Substitutions in a nanobody against a CRM domain-containing protein

The target is a CRM domain-containing protein from Pseudomonadota.

Target sequence: MDTSFRQSLKAQAHHLKPVVLLGAKGLTEAVIAETNIALLAHELIKVKINGAEKEDRILMANELCQQLKAELVQLIGNTAIVYRKNEEQ

Starting nanobody sequence: QVQLQESGGGLVEAGGSLRLSCLGSGLISSLSIAGWFRQAPGKEREFVASILTSNGGTNYADSVKGRFTISRDNAKNTVYLQMSSLKPEDTAVYYCAGLLGRRATVWGQGTQVTVSS

Backbone model:
Amino acid sequence: MDTSFRQSLKAQAHHLKPVVLLGAKGLTEAVIAETNIALLAHELIKVKINGAEKEDRILMANELCQQLKAELVQLIGNTAIVYRKNEEQ
Amino acid sequence: QVQLQESGGGLVEAGGSLRLSCLGSGLISSLSIAGWFRQAPGKEREFVASILTSNGGTNYADSVKGRFTISRDNAKNTVYLQMSSLKPEDTAVYYCAGLLGRRATVWGQGTQVTVSS
């Protein structure tokens, strides 16, 4: 991902509210499926990751994104900014 | 239960290459994702690369894309980080890590990589 595009996505994401919550059960299949639906609808979303250490949150966010072939734009505190371009085919 | 141990760190000149290994004492396939973090003196630990157990999908920090390659060999129970075009900025302690049960991180003890000019 190009640096200027990443910065534009960060700016766009600033006003978004989280649409997916990753809770105490961790990165479940239900969370992955919910995130896929959200990305199909919005392309750019926030995922809130509760109750984990910083590095746990990084690995969870990376697993989520790699499963969904999505880009992890930024992880700030408990909030992951996730992007996947919708290829209409 | 999985324990991780890194090896392959050392001193290397800028522009050089180095391969880090992360050997598991239990099956590394029990980790849903494995990866590498690094920590330079006076800085926070940062993500370097990850590899997904289910499909082998990879991700890299922007600072290492095109220079580092993460891979795994299940027969050897090992995750690798191939580093090339090394820069002094890559100097750090490198840690192997992974998610067990998609909730808890397992860590290695770290291996020092020093890149001299």

All structures and binding effects described here come from computation, not experiment.

The L100V mutant is predicted to bind the target about as well as the starting nanobody, which remains the incumbent. Neither side chain at this CDR3 position makes a lasting target contact, which probably explains the tolerance.

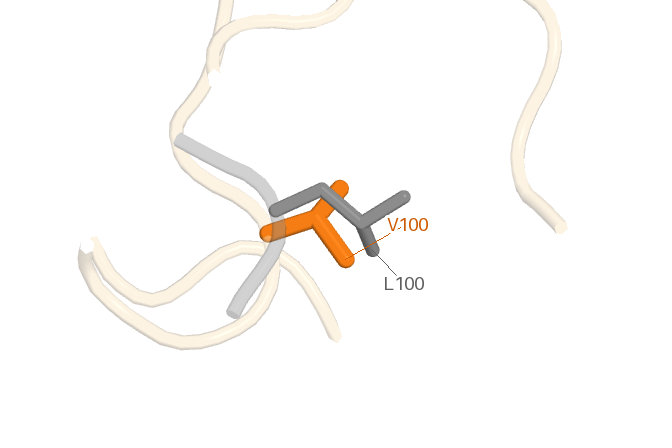
L100V, with the old side chain gray and the new one orange; target residues, blue elsewhere, are too distant to draw. The close-ups each come from a single predicted structure, whose polar contacts are dashed; the description keeps to bonds found in a majority of the models.

The predicted consequence of R102W is weakened binding. In CDR3, R102 pairs its backbone with that of target L27 and forms salt bridges with target E29 and E63. The mutant cannot be placed reliably, plausibly because a bulky, neutral indole cannot replace those charge interactions.

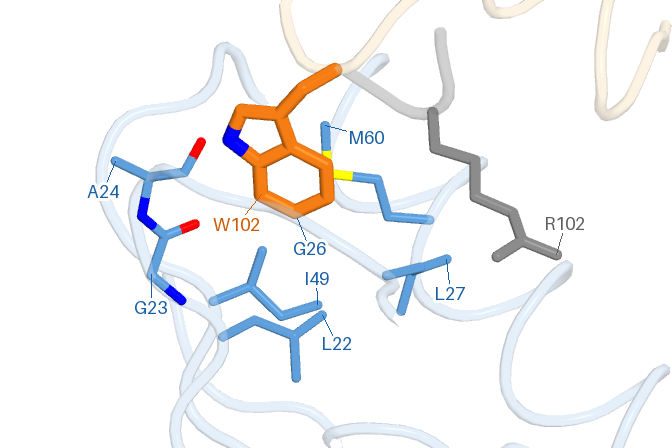
R102W, with target residues including G26, L27 and M60.

With S54A and R103K, binding is predicted to improve, and this mutant becomes the incumbent. In CDR2, A54 gives up a marginal contact with target Q67. In CDR3, K103 trades packing against target K25 for glancing contacts with target A24, K25, G26, D56 and M60. These changes do not clearly explain the gain.

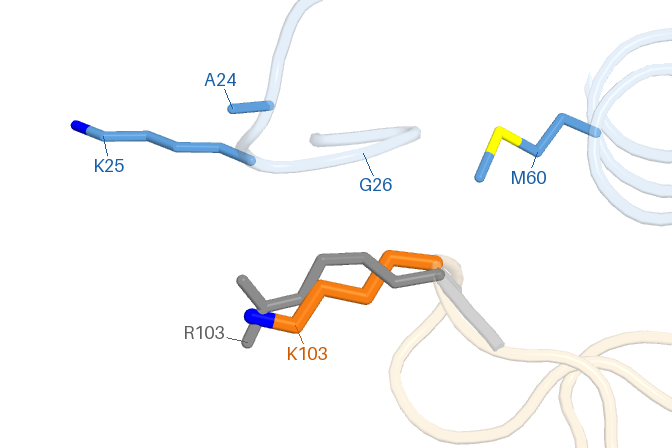
R103K beside target A24, K25, G26 and M60.

The G57S mutant is predicted to bind more avidly than the incumbent and replaces it. This CDR2 residue keeps its backbone hydrogen bond to target Q66 and adds no contact. Serine may help by restricting a loop that glycine leaves flexible.

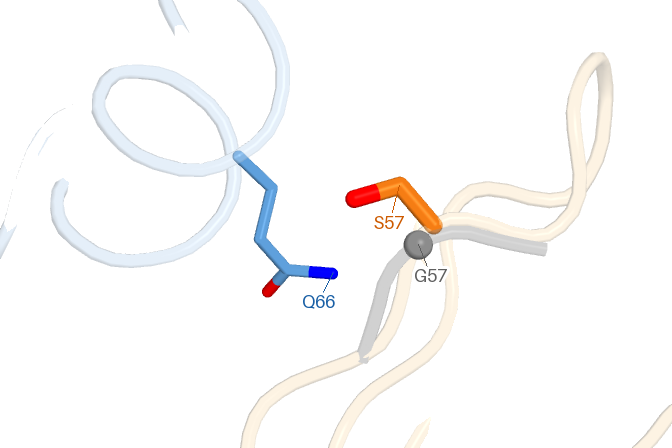
G57S beside target Q66.

The expected consequence of S32N with R102K is weakened binding. In CDR1, N32 rests against target E63 without serine's hydrogen bond. K102 only grazes target K25 and T28, losing arginine's salt bridges and backbone pairing. Positive charge alone may not suffice there, although either substitution could be responsible.

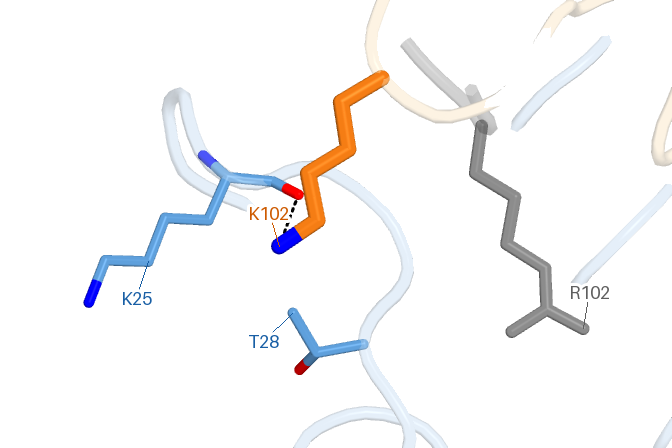
R102K near target K25 and T28, with the old binder superimposed on the new pose.

With S50A and L52I in CDR2, predicted binding worsens. Alanine lacks the hydroxyl that bonds to target Q66, while the β-branched isoleucine retains packing against target E63 and Q66 but loses Q67. Either loss could loosen the hold on this helix.

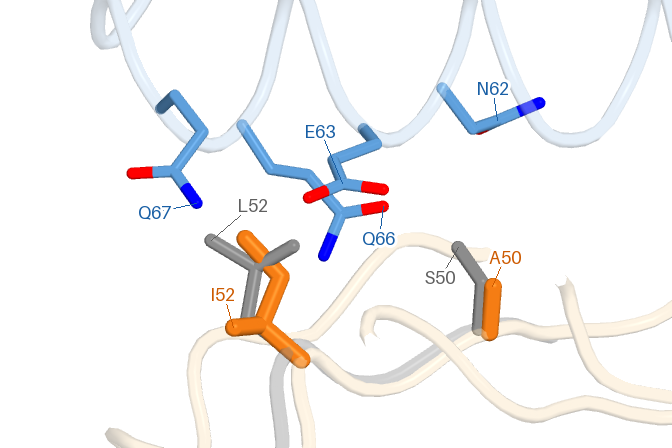
S50A and L52I beside target N62, E63, Q66 and Q67.

The S50R/S57L mutant is expected to bind far less avidly than the incumbent. Both serines hydrogen-bond to target Q66, S57 through its backbone. No dependable bound arrangement emerges for the mutant, so crowding by the larger side chains is only a possibility.

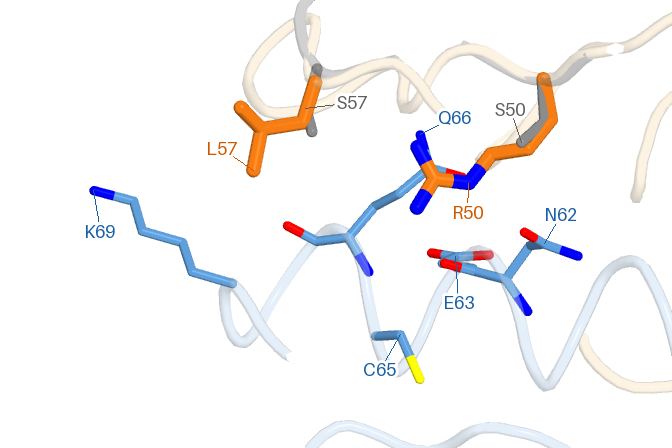
S50R and S57L superimposed on the earlier pose, near target N62, Q66 and K69.

The computed consequence of S32D with K103Q is greatly weakened binding. D32 replaces a hydrogen bond to target E63 with a nearby like charge, and Q103 merely brushes target M60. Binder R102 also loses its salt bridge to target E63 and its backbone pairing with target L27, suggesting that the disturbance spreads.

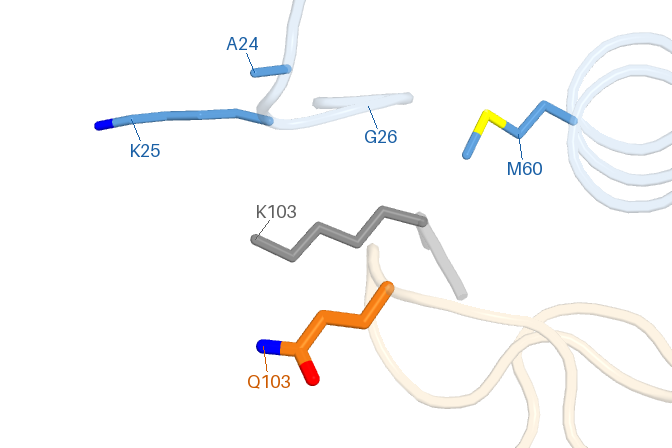
K103Q with target A24, K25, G26 and M60.

With S32L and L99F, modelled binding worsens sharply. In the incumbent, S32 bonds to target E63, and L99 in CDR3 lies against the hydrophobic target residues L59 and M60. The mutant's placement is uncertain; the lost hydroxyl, the added bulk or both may be at fault.

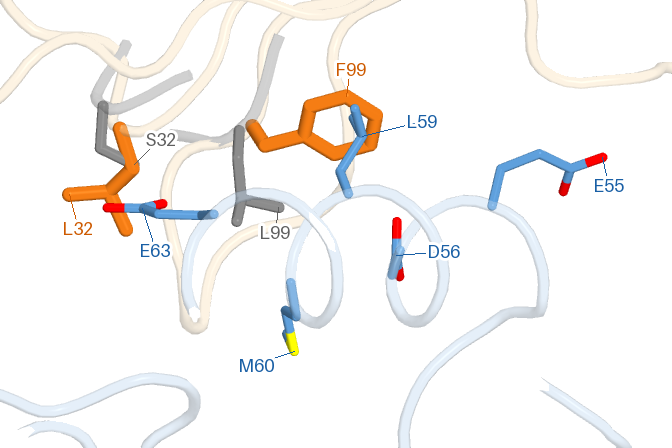
S32L and L99F superimposed on the earlier pose, near target L59, M60 and E63.

The I33R mutant is predicted to bind far less avidly than the incumbent. In CDR1, I33 nestles against target L59, N62 and E63, whereas arginine yields no reliable complex. Despite the nearby acid, this site appears to prefer a compact hydrophobic side chain.

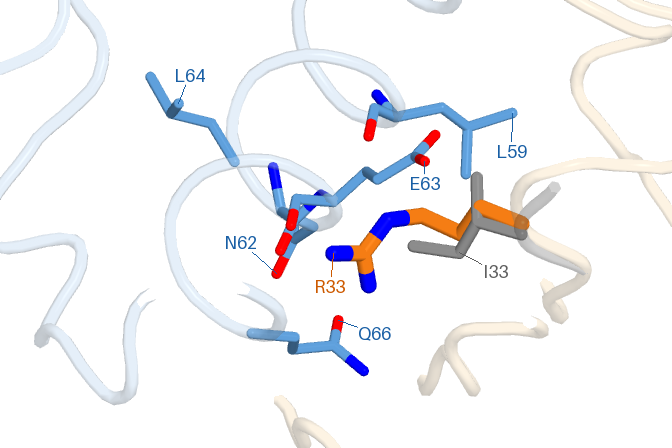
I33R superimposed on the earlier pose, near target L59, N62 and E63.

The predicted consequence of S50R with L99R is greatly weakened binding. The pair removes the hydroxyl that bonds to target Q66 and puts a charge where leucine covers target L59 and M60. Burying that charge could be costly, but the mutant's position is too uncertain to tell.

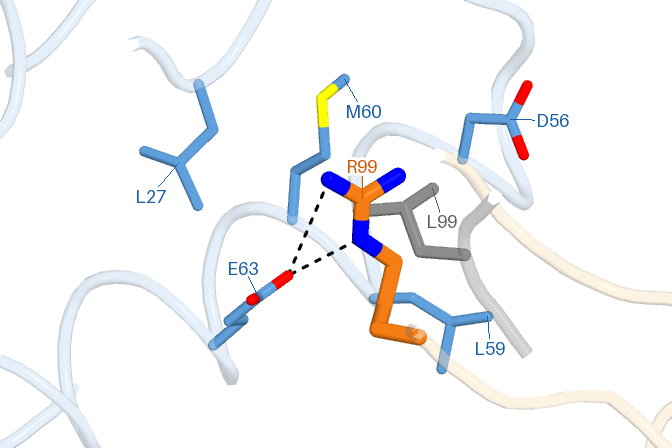
L99R, with target residues including L59, M60 and E63.

With I51L and N59S in CDR2, binding is expected to worsen. Binder residue 51 still skims target Q66, and S59, like the asparagine, bonds to target N62 and lies against Q66. The contacts leave this decline unexplained.

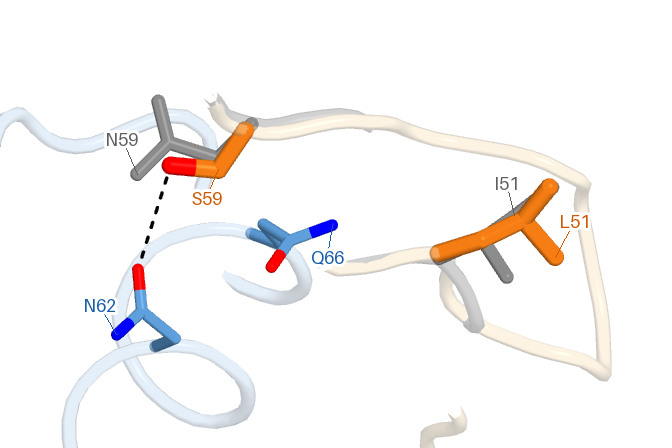
I51L and N59S beside target N62 and Q66.

The L52G/L99K mutant is predicted to bind far less avidly than the incumbent. G52 gains a backbone hydrogen bond to target Q66 but forfeits leucine's packing along the helix, and binder S50 and S57 lose their bonds to that glutamine. K99 still meets target L59 and M60, although its charge probably suits them poorly. New contacts elsewhere apparently do not compensate.

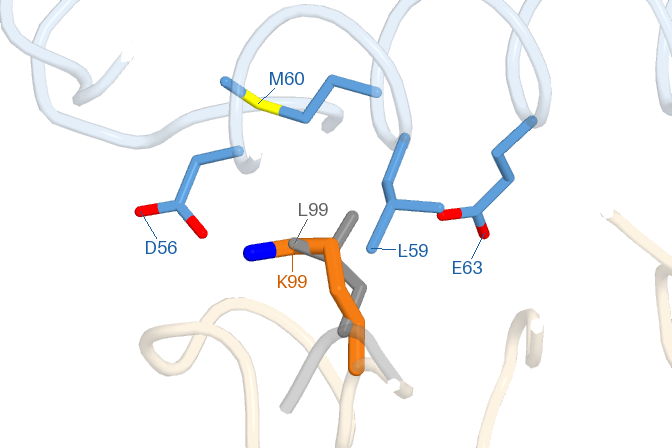
L99K beside target D56, L59, M60 and E63.

The predicted consequence of I33L with T105S is strengthened binding, and both are carried forward. L33 stays against target N62 and E63 but leaves target L59. In CDR3, S105 keeps threonine's hydrogen bonds to target D56 and now also packs against it. Binder A97 and L99 gain contact with target L59 and E63, respectively, while binder N59 loses its bond to target N62. CDR3 may sit more snugly, but neither substitution can be credited alone.

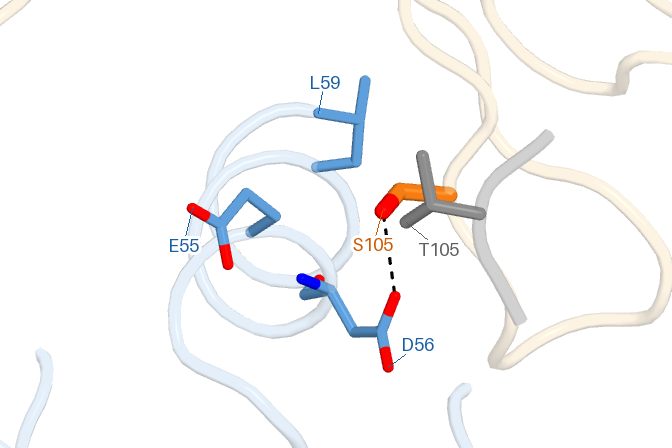
T105S beside target E55, D56 and L59.

With L33R and L52P, computed binding worsens markedly. R33 forms a salt bridge with target E63, but P52 scarcely reaches the helix, and binder S32 and S50 lose their hydrogen bonds to target E63 and Q66. Proline may distort CDR2, and arginine at position 33 was already unfavorable by itself.

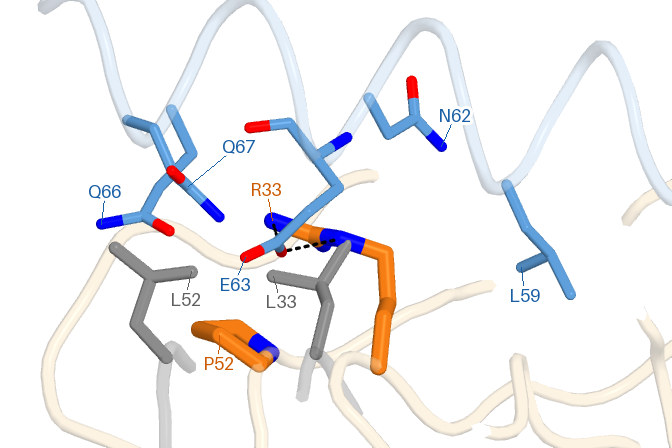
L33R and L52P with target L59, N62, E63, Q66 and Q67.

The S32K/S57Y mutant is predicted to bind far less avidly than the incumbent. K32 touches target E63 with neither a hydrogen bond nor a salt bridge, and binder L52 loses contact with that glutamate. Y57 keeps the backbone bond to target Q66 and reaches target K69. The losses around target E63 may outweigh the added packing.

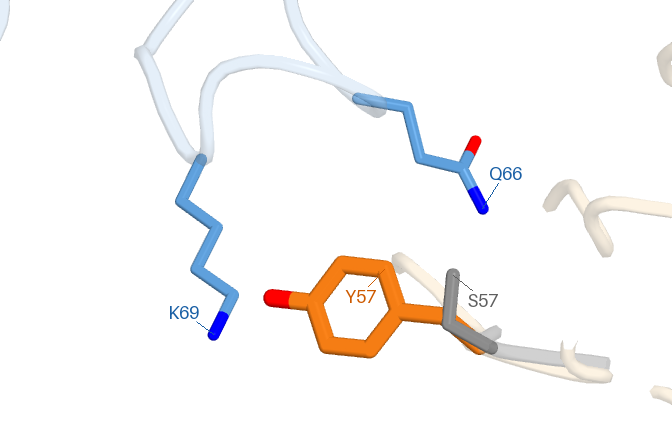
S57Y beside target Q66 and K69.

The expected consequence of L52F is greatly weakened binding. Phenylalanine meets target E63, Q66 and Q67 just as leucine does, so the contacts offer no explanation. A rigid, flat ring may fit this helical surface less comfortably.

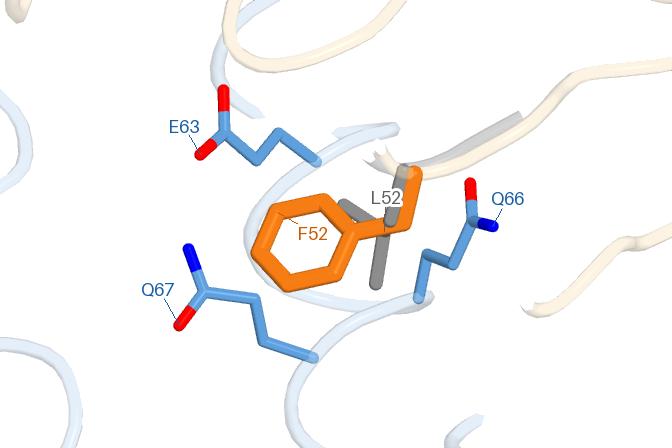
L52F beside target E63, Q66 and Q67.

With S50K, binding is predicted to hold, and the incumbent is retained. Lysine exchanges the hydrogen bond to target Q66 for bonds to the backbone and side chain of target N62, while binder S57 gains a bond to target Q66. These changes seem to balance, suggesting that length and charge alone do not explain the S50R-containing mutants.

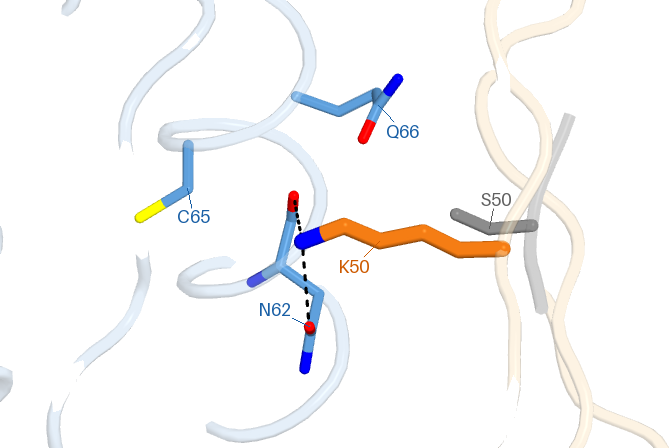
S50K beside target N62, C65 and Q66.

The best design carries I33L, S54A, G57S, R103K and T105S. It is predicted to bind far better than the starting nanobody, with a confidently modelled interface.

Final sequence: QVQLQESGGGLVEAGGSLRLSCLGSGLISSLSLAGWFRQAPGKEREFVASILTANGSTNYADSVKGRFTISRDNAKNTVYLQMSSLKPEDTAVYYCAGLLGRKASVWGQGTQVTVSS

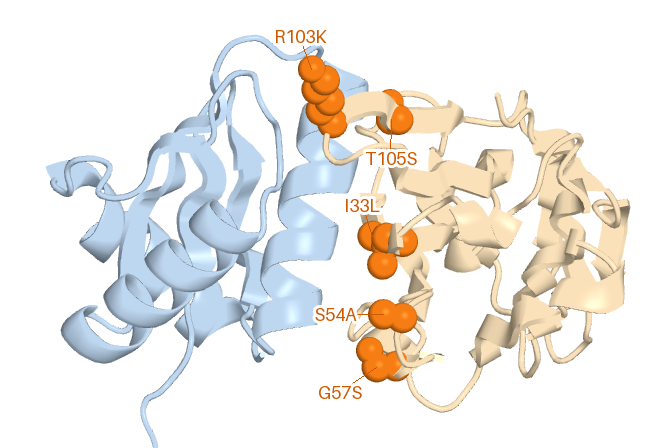
The final complex, with the target pale blue, the binder pale orange and the substituted side chains as orange spheres.

The predictions favor a binder that covers the target helix from E55 to Q67 with aliphatic side chains flanked by small polar ones. Binder L99 covers target L59 and M60, L33 meets target N62 and E63, and L52 spans target E63, Q66 and Q67, supported by framework F37, F47 and W107. Serines at binder positions 32, 50 and 105 bond to target E63, Q66 and D56, respectively; lysine is also tolerated at 50, and serine is preferred to glycine at 57. At the neighboring target loop, the favored design keeps R102 paired through its backbone with target L27, although its earlier salt bridges are absent, and K103 bonded to the backbone of target A24.

The predictions most directly disfavor arginine at binder position 33, phenylalanine at 52 and tryptophan at 102. Every tested replacement of binder S32 or L99, and the other replacements of L52, also accompany weaker predicted binding, though only in double mutants where responsibility cannot be assigned.